# Reading a nanobody interface, one mutant at a time

The target is a thioesterase II family protein from Lachnospiraceae, or possibly one domain of it: MIKIIMFPYAGSMGYAYQKMISYFDKSKFTVHMIDLNGRGEHVDYDSYDTWDELISDVYAQVDEIINQNDDGYVLFGHSMGAKIVYDVYIKIKQKQNKSPMYVIFSGCKVHDTKNEYYKLIQKPQKDFEEEYINLGGIPEEVLADIDFKNYVFEIIKEDLRLLSQYKPKSKKITENVIILNGTNDDRSSISDWKHLCSKIFYRIYPGNHFFIFQHPDKVVNDICNIIEN

The starting binder is a nanobody (VHH): QVQLVESGGGLVQAGGSLRLSCAASESIRNFFTMGWFRQAPGPEREFVATILIGLKFAYYRNSVKGRFTISRDNAKNTVYLQMNNMKPEDTAVYYCAAGNGLFGRSEDDMDYWGQGTQVTVSS

The two are predicted to dock like this:
């Protein structure tokens, strides 16, 4: 069995990646969802003060998962989740844990625009919400209930506050890397990724920032084909 | 084999309060939603309140907003409905429900049901 460890994007809830998860062959893969404090298995835990505190907690969850047995594992993150993946990878190498088979960056740039997340959450609430909704990651059921929408957007703001503390790093990834992007999303060139990654598999899909929910079957199939071959 | 056991029903005067409890036979973390529905004399069971177990968010029927509060105690595998400022129209059999529907506002979202507990509000 190969472990697929999935890291949440900003504002994700207990159903994060559900559209993708059903396409993984359960006879070959075991999916492990990471829960941030305030959600899922960690719903009753206090929020993080800092990005570093978030990474320490997430690393502890990953460490427990990867030490359950000798099965290989893959790290997967979309958007904020991809930034979490990279910082967790650094901790895995620092702690000399067994290495992942693949590291997967979805919907992520190598270098973010300076202060972009901070600037986004400083906008008037209506402008911030409209801009974020246009990314395509918020289910219609959330938007249909004003109280639930307001609740979800407070989660998004908190996640983006933490992400605004993320600092770029230059540690090279020597393991296999899969990079997934949408055609209508801002992305880094392959040459930019080569400064960070030794072995790259690159896939692009028609769609916006949340192309993973527009083509979940194709995305999962491509991931599995790369891992199995 | 999931069992939900309601308690705390009974008779209360208008303006009074009751607290319903629903004890689950297993960890409530196993469900996406838990909540309360009620059936008054008449044809239909109606949604009252549900809590999203993996979140700190709850839905309420509009007629009970501000009067009723749903809560959970994970250690006791129990969900509560605190009912304040009760009115005669709150008289019904109250059912606890649990399920794997993501939003939990419809009977169709619920997989498991309790036996029900009678709540009667006298004028």
């Amino acid at each position: 069995m190969i472990k697929i460890i999935m890291f949440p994007y900003a504002g994700s809830m207990g159903y994060a990646y559900q559209k993708m998860i059903s396409y993984f062959d359960k006879s070959k893969f075991t999916v492990h969802m990471i829960d941030l404090n305030g959600r899922g298995e960690h719903v009753d835990y206090d929020s993080y003060d800092t990005w570093d505190e978030l990474i320490s907690d997430v690393y502890a969850q990953v460490d427990e998962i990867i030490n359950q047995n000798d099965d290989g594992y893959v790290l997967f993150g979309h958007s904020m989740g991809a930034k979490i993946v990279y910082d967790v990878y650094i901790k895995i190498k620092q702690k000399q844990n067994k290495s992942p088979m693949y590291v997967i960056f979805s919907g992520c740039k190598v270098h973010d625009t300076k202060n972009e997340y901070y600037k986004l959450i400083q906008k008037p609430q209506k402008d911030f919400e409209e801009e974020y909704i246009n990314l395509g990651g918020i289910p219609e059921e959330v938007l249909a209930d004003i109280d639930f929408k307001n609740y979800v957007f407070e989660i998004i703001k908190e996640d983006l506050r933490l992400l605004s503390q993320y600092k770029p790093k230059s540690k090279k990834i020597t393991e296999n890397v899969i990079i997934l992007n949408g055609t209508n999303d801002d992305r880094s060139s392959i040459s930019d990724w080569k400064h960070l990654c030794s072995k790259i598999f690159y896939r692009i899909y028609p769609g916006n920032h949340f192309f993973i929910f527009q083509h979940p079957d194709k995305v999962v199939n491509d991931i599995c084909n790369i891992i199995e071959n | 084999q999931v069992q939900l056991v309601e308690s705390g029903g009974g008779l209360v005067q208008a303006g009074g309060s009751l607290r319903l409890s629903c004890a689950a036979s297993e960890s409530i973390r196993n469900f996406f939603t838990m909540g309360w529905f009620r059936q008054a004399p008449g044809p239909e069971r109606e949604f009252v309140a549900t809590i999203l177990i993996g979140l700190k968010f709850a839905y309420y029927r509009n007629s009970v907003k501000g009067r009723f509060t749903i809560s959970r105690d994970n250690a006791k595998n129990t969900v509560y409905l605190q009912m304040n400022n009760m009115k005669p129209e709150d008289t019904a059999v109250y059912y606890c429900a649990a399920g794997n529907g993501l939003f939990g506002r419809s009977e169709d979202d619920m997989d498991y049901w309790g036996q029900g507990t009678q709540v009667t509000v006298s004028s």

The target's site combines helix residues, including Glu141, Asp147, Phe148 and Tyr151, with loop residues, including Met13, Tyr15, Gly40 to Asp44, Pro139 and Asp145. It offers nonpolar surface alongside several acidic groups.

All structures and binding effects here come from computation, not from the bench. Numbering runs sequentially along each chain rather than following an antibody scheme. Substitutions are always in the binder, and each mutant is compared with its parent, the best design so far.

## 1. Phe57Leu

Binder Phe57, in CDR2, lies against target Asp147, Phe148 and Tyr151. With leucine in its place, the target is predicted to be engaged less well than by the parent. Leucine reaches both aromatic residues but loses Asp147. A flat ring may fit this helix surface better than a branched chain.

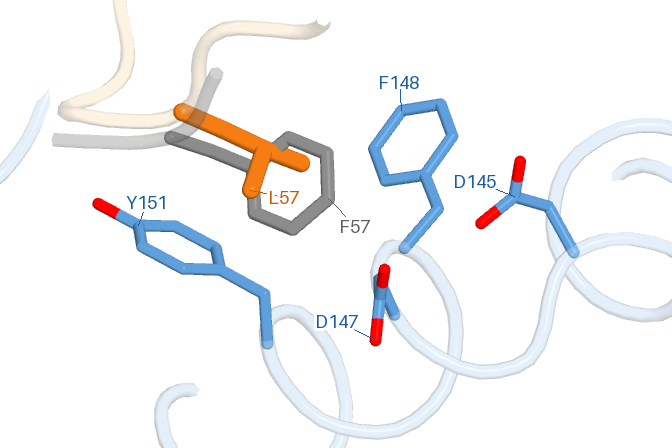
Phe57Leu near target Asp147, Phe148 and Tyr151, with the old side chain gray, the new one orange and target residues blue. Here and below, any dashes link polar atoms that lie close in one sampled model; the discussion ignores those that don't recur across predictions.

## 2. Phe57Lys

The same ring, spanning target Asp147, Phe148 and Tyr151, becomes lysine. The modelled binder is inferior to the parent. Lysine forms a salt bridge with Asp147 and keeps Tyr151 but loses Phe148, so a charge pair apparently cannot replace the ring's packing.

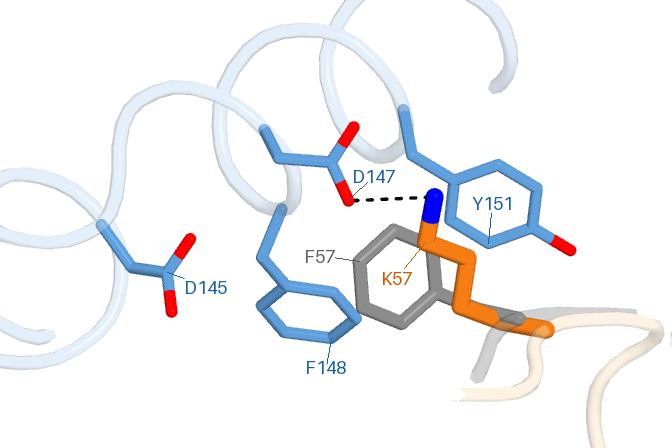
Phe57Lys near target Asp147, Phe148 and Tyr151.

## 3. Arg29Ser + Thr33Asn + Leu52Phe

In the binder's CDR1, Arg29 forms a salt bridge with target Glu41, while Thr33 has no lasting contact. In CDR2, Leu52 meets target Phe148. With these substitutions, predicted binding rises, and the mutant becomes the parent.

Neither Ser29 nor Asn33 holds a steady contact, and Phe52 still meets Phe148. Aromatic pairing may help, but the three effects cannot be separated.

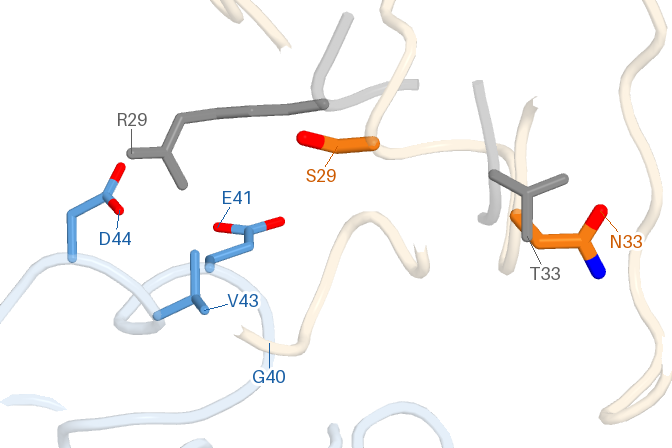
Arg29Ser and Thr33Asn, with target Gly40, Glu41, Val43 and Asp44.

## 4. Phe103Gly

In the parent, Phe103 of CDR3 rests against target Glu141. The modelled interface after Phe103Gly is more stable, and the substitution is carried forward. Glycine makes no steady contact, so contacts do not explain the gain. Perhaps the ring sat poorly beside a carboxylate, or glycine relaxes the loop.

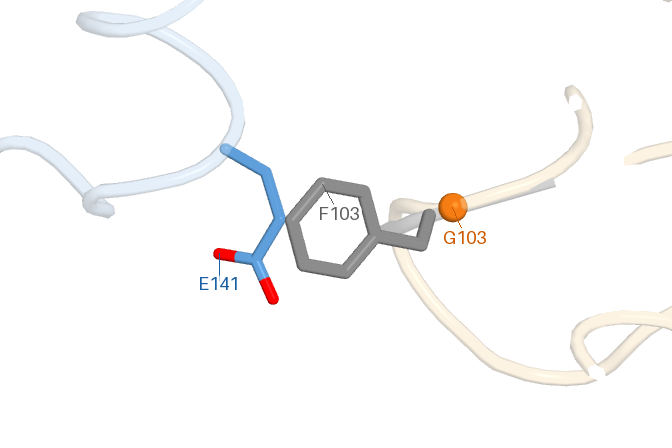
Phe103Gly near target Glu141.

## 5. Phe52Trp + Gly54Leu + Tyr59Phe

In CDR2, Phe52 touches target Phe148, Gly54 forms a backbone hydrogen bond with target Gly40, and Tyr59 lies against target Asp145. Together, the substitutions are predicted to disfavor complex formation.

Trp52 keeps its partner, Leu54 keeps the bond and adds packing with target Tyr15 and Gly40, and Phe59 adds Phe148. Elsewhere, binder Phe32 loses target Gln18 and binder Leu102 loses target Met13. Extra bulk may displace neighboring loops.

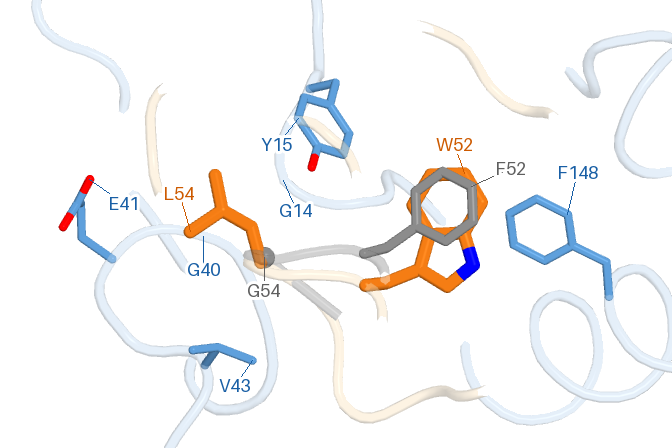
Gly54Leu and Phe52Trp, with target Tyr15, Gly40 and Phe148.

## 6. Phe32Val + Ile53Val + Phe57Tyr

Binder Phe32 lies against target Tyr15 and Gln18, with a backbone hydrogen bond to Tyr15. Binder Ile53 grazes target Tyr15 and Val43, and Phe57 occupies its helix patch. This mutant underperforms the parent in the prediction.

Val32 retains only the Tyr15 packing, and Val53 grazes only Val43. Tyr57 keeps its partners and adds a hydrogen bond to the backbone of target Phe148. The smaller residue at 32 may be costly, though it is not tested alone.

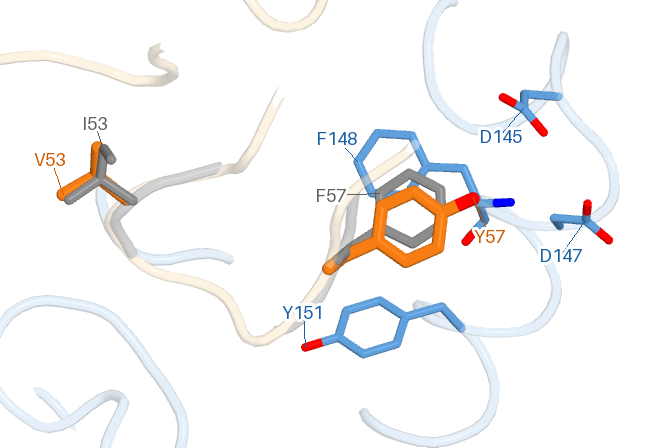
Phe57Tyr and Ile53Val, with target Asp147, Phe148 and Tyr151.

## 7. Leu55Met

Leu55, in CDR2, nestles among target Met13, Tyr15, Phe148 and Tyr151. With methionine there, the target is predicted to be engaged about as well as before, and the parent stays. Methionine keeps the same partners, suggesting that this pocket accepts another nonpolar chain of similar size.

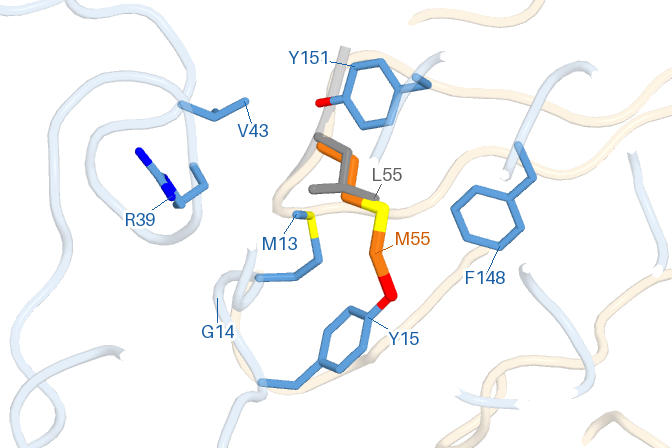
Leu55Met among target Met13, Tyr15, Phe148 and Tyr151.

## 8. Leu102Arg

Leu102, in CDR3, contacts target Met13, Tyr15, Pro139 and Glu141. Arginine makes the binder far inferior in predicted binding. It merely brushes Glu141, forming no salt bridge, and binder Phe32 loses its hold on target Tyr15 and Gln18. This largely nonpolar patch probably accommodates a long, charged chain poorly.

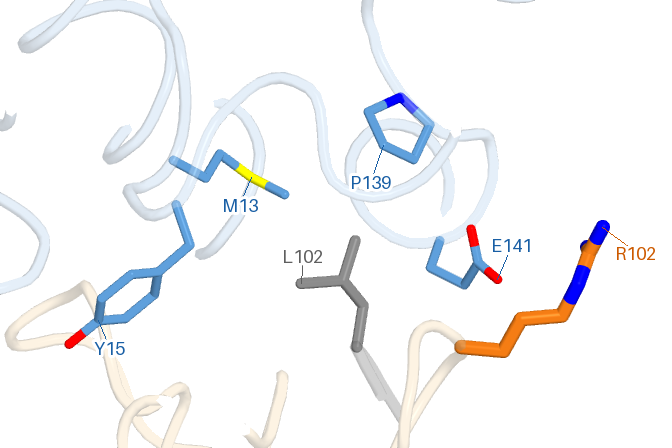
Leu102Arg near target Met13, Tyr15, Pro139 and Glu141.

## 9. Leu55Asn + Tyr59Glu + Leu102Phe

Both binder leucines touch target Met13 and Tyr15, with Leu55 also reaching Phe148 and Tyr151, and Leu102 reaching Pro139 and Glu141. Binder Tyr59 adjoins target Asp145. With these substitutions, computed binding falls sharply.

Asn55 loses Tyr15 and Phe148, Glu59 brings negative charge close to Asp145, and Phe102 trades Tyr15 for target Val142. Lost packing and repulsion could both contribute.

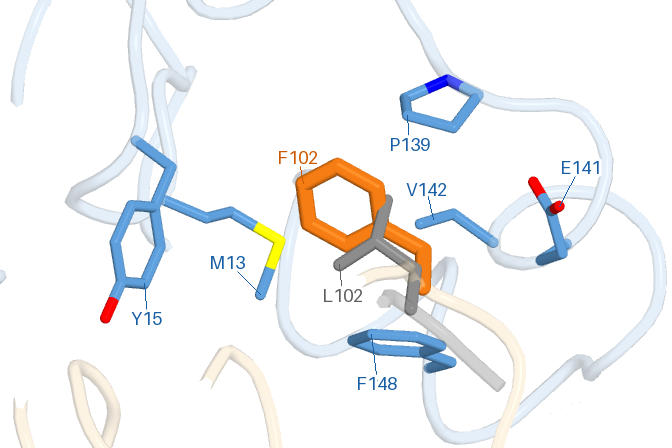
Leu102Phe near target Met13, Tyr15, Pro139, Glu141 and Val142.

## 10. Phe52Trp

Binder Phe52, which rests on target Phe148, now changes alone. The resulting interface is predicted to be less stable. Tryptophan only skims target Tyr15 and Phe148, so its larger ring probably cannot seat properly. This may account for part of mutant 5's result.

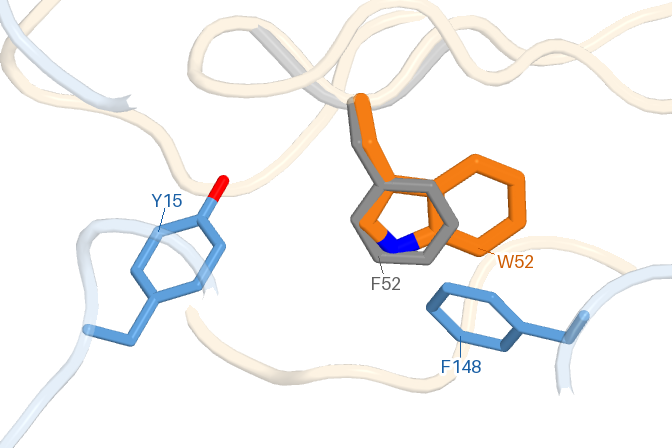
Phe52Trp near target Tyr15 and Phe148.

## 11. Phe57Leu

This substitution returns in the current parent, where Phe57 still spans target Asp147, Phe148 and Tyr151. It is expected to disfavor complex formation here too. Leucine again loses Asp147. Binder Tyr59 gains a hydrogen bond to target Asp145 and binder Arg105 a salt bridge to Asp147, but these apparently do not make up for the ring.

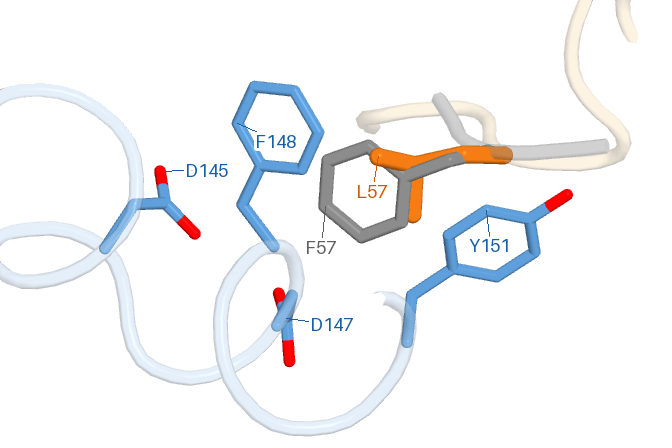
Phe57Leu with target Asp145, Asp147, Phe148 and Tyr151.

## 12. Phe57Met

Methionine now replaces the ring lying against target Asp147, Phe148 and Tyr151. The mutant is predicted to underperform the parent by a wide margin. Methionine keeps all those partners, although binder Phe32 loses target Gln18 and binder Leu102 loses target Met13. The contacts hardly explain so large a drop; a rigid ring may help position the whole binder.

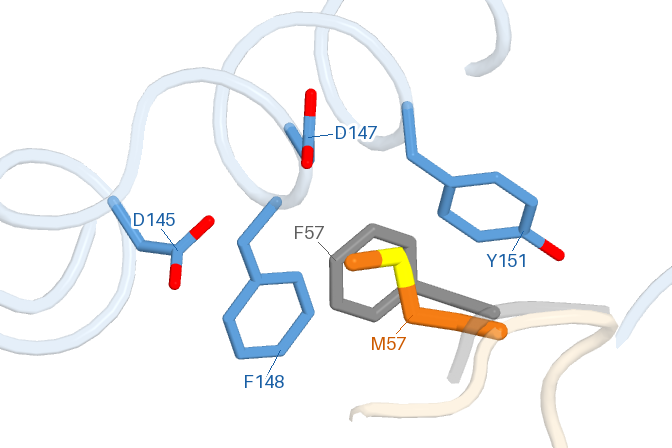
Phe57Met near target Asp147, Phe148 and Tyr151.

## 13. Leu102Thr

Binder Leu102 covers target Met13, Tyr15, Pro139 and Glu141. With threonine in place, the model has the target engaged less well. Threonine keeps Pro139 and hydrogen-bonds to Glu141 but loses Met13 and Tyr15. As with arginine, the likely cost is lost nonpolar packing.

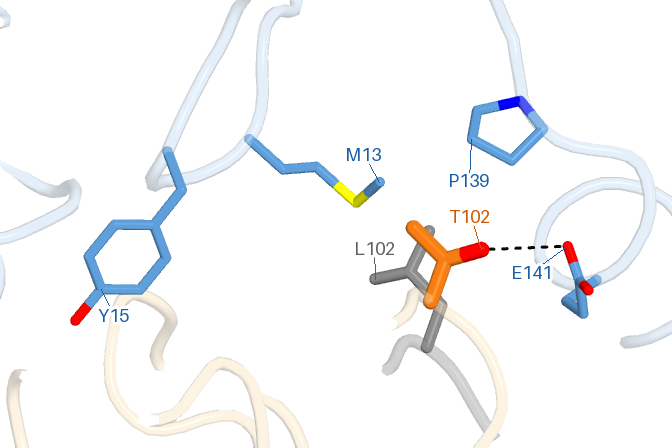
Leu102Thr near target Met13, Tyr15, Pro139 and Glu141.

## 14. Leu55Glu

Binder Leu55 fills the pocket of target Met13, Tyr15, Phe148 and Tyr151. Glutamate yields a binder predicted to be inferior to the parent. It hydrogen-bonds to Tyr151 and the backbone of target Gly14 but, like asparagine, loses Tyr15 and Phe148. Those bonds probably cannot repay the cost of placing a polar group in a greasy pocket.

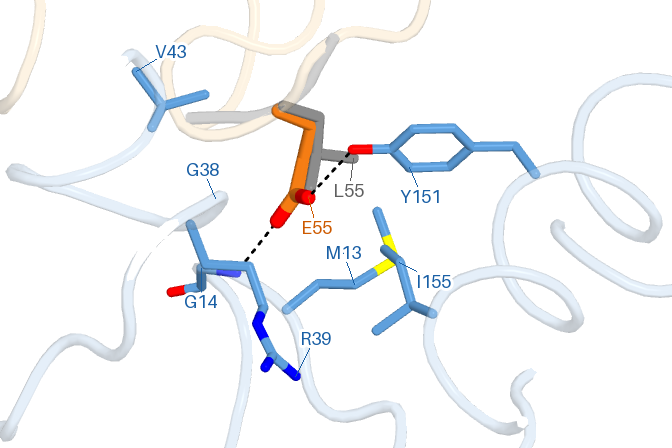
Leu55Glu near target Met13, Gly14 and Tyr151.

## 15. Ser29Trp + Arg105Lys

Binder Ser29 makes only glancing contact with target Glu41, while Arg105, in CDR3, forms a salt bridge with target Asp145. With both substitutions, predicted binding rises, and both are kept.

Trp29 spreads across target Gly40, Glu41 and Val43, and Lys105 preserves the salt bridge. The new packing is a plausible cause, but neither substitution is isolated.

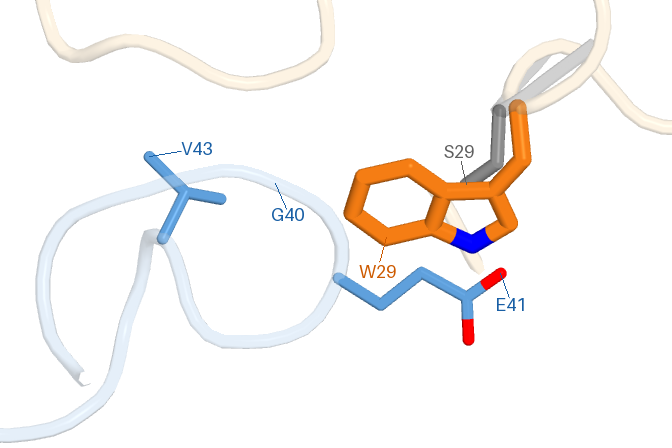
Ser29Trp near target Gly40, Glu41 and Val43.

## The final design

Mutant 15 is the best overall, with a confidently modelled interface and much better predicted binding than the start. Its net changes are Arg29Trp + Thr33Asn + Leu52Phe + Phe103Gly + Arg105Lys.

Its sequence is: QVQLVESGGGLVQAGGSLRLSCAASESIWNFFNMGWFRQAPGPEREFVATIFIGLKFAYYRNSVKGRFTISRDNAKNTVYLQMNNMKPEDTAVYYCAAGNGLGGKSEDDMDYWGQGTQVTVSS

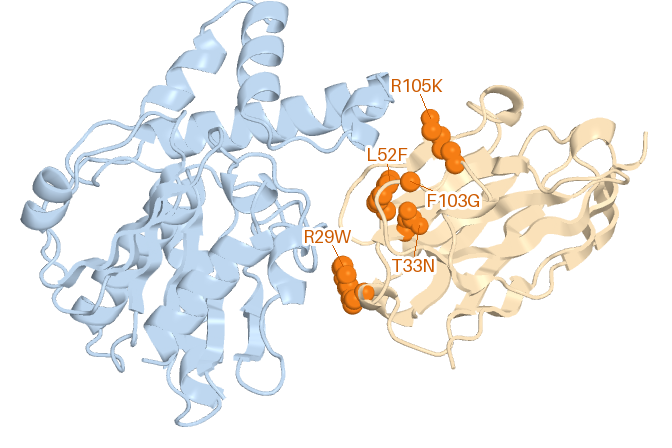
The final complex, with the target pale blue, the binder pale orange and side chains that differ from the start as orange spheres.

## What this target wants

The predictions favor a nonpolar core around target Met13, Phe148 and Tyr151, built from phenylalanine at binder positions 52 and 57, leucine or methionine at 55, and leucine at 102. They also favor glycine over phenylalanine at 103. With support only from combined substitutions, they favor Trp29 on the target's Gly40 to Val43 stretch and Phe32 beside target Tyr15.

Around this core, the best model keeps the backbone bond from binder Gly54 to target Gly40, while binder Lys65, Arg72 and Lys105 pair with target Asp147, Asp44 and Asp145, respectively.

The predictions disfavor polar or charged residues at binder positions 55 and 102, nonaromatic residues at 57, tryptophan at 52 and, less certainly, an acid at 59. In these models, a new hydrogen bond or salt bridge does not compensate for losing well-fitted packing in the core.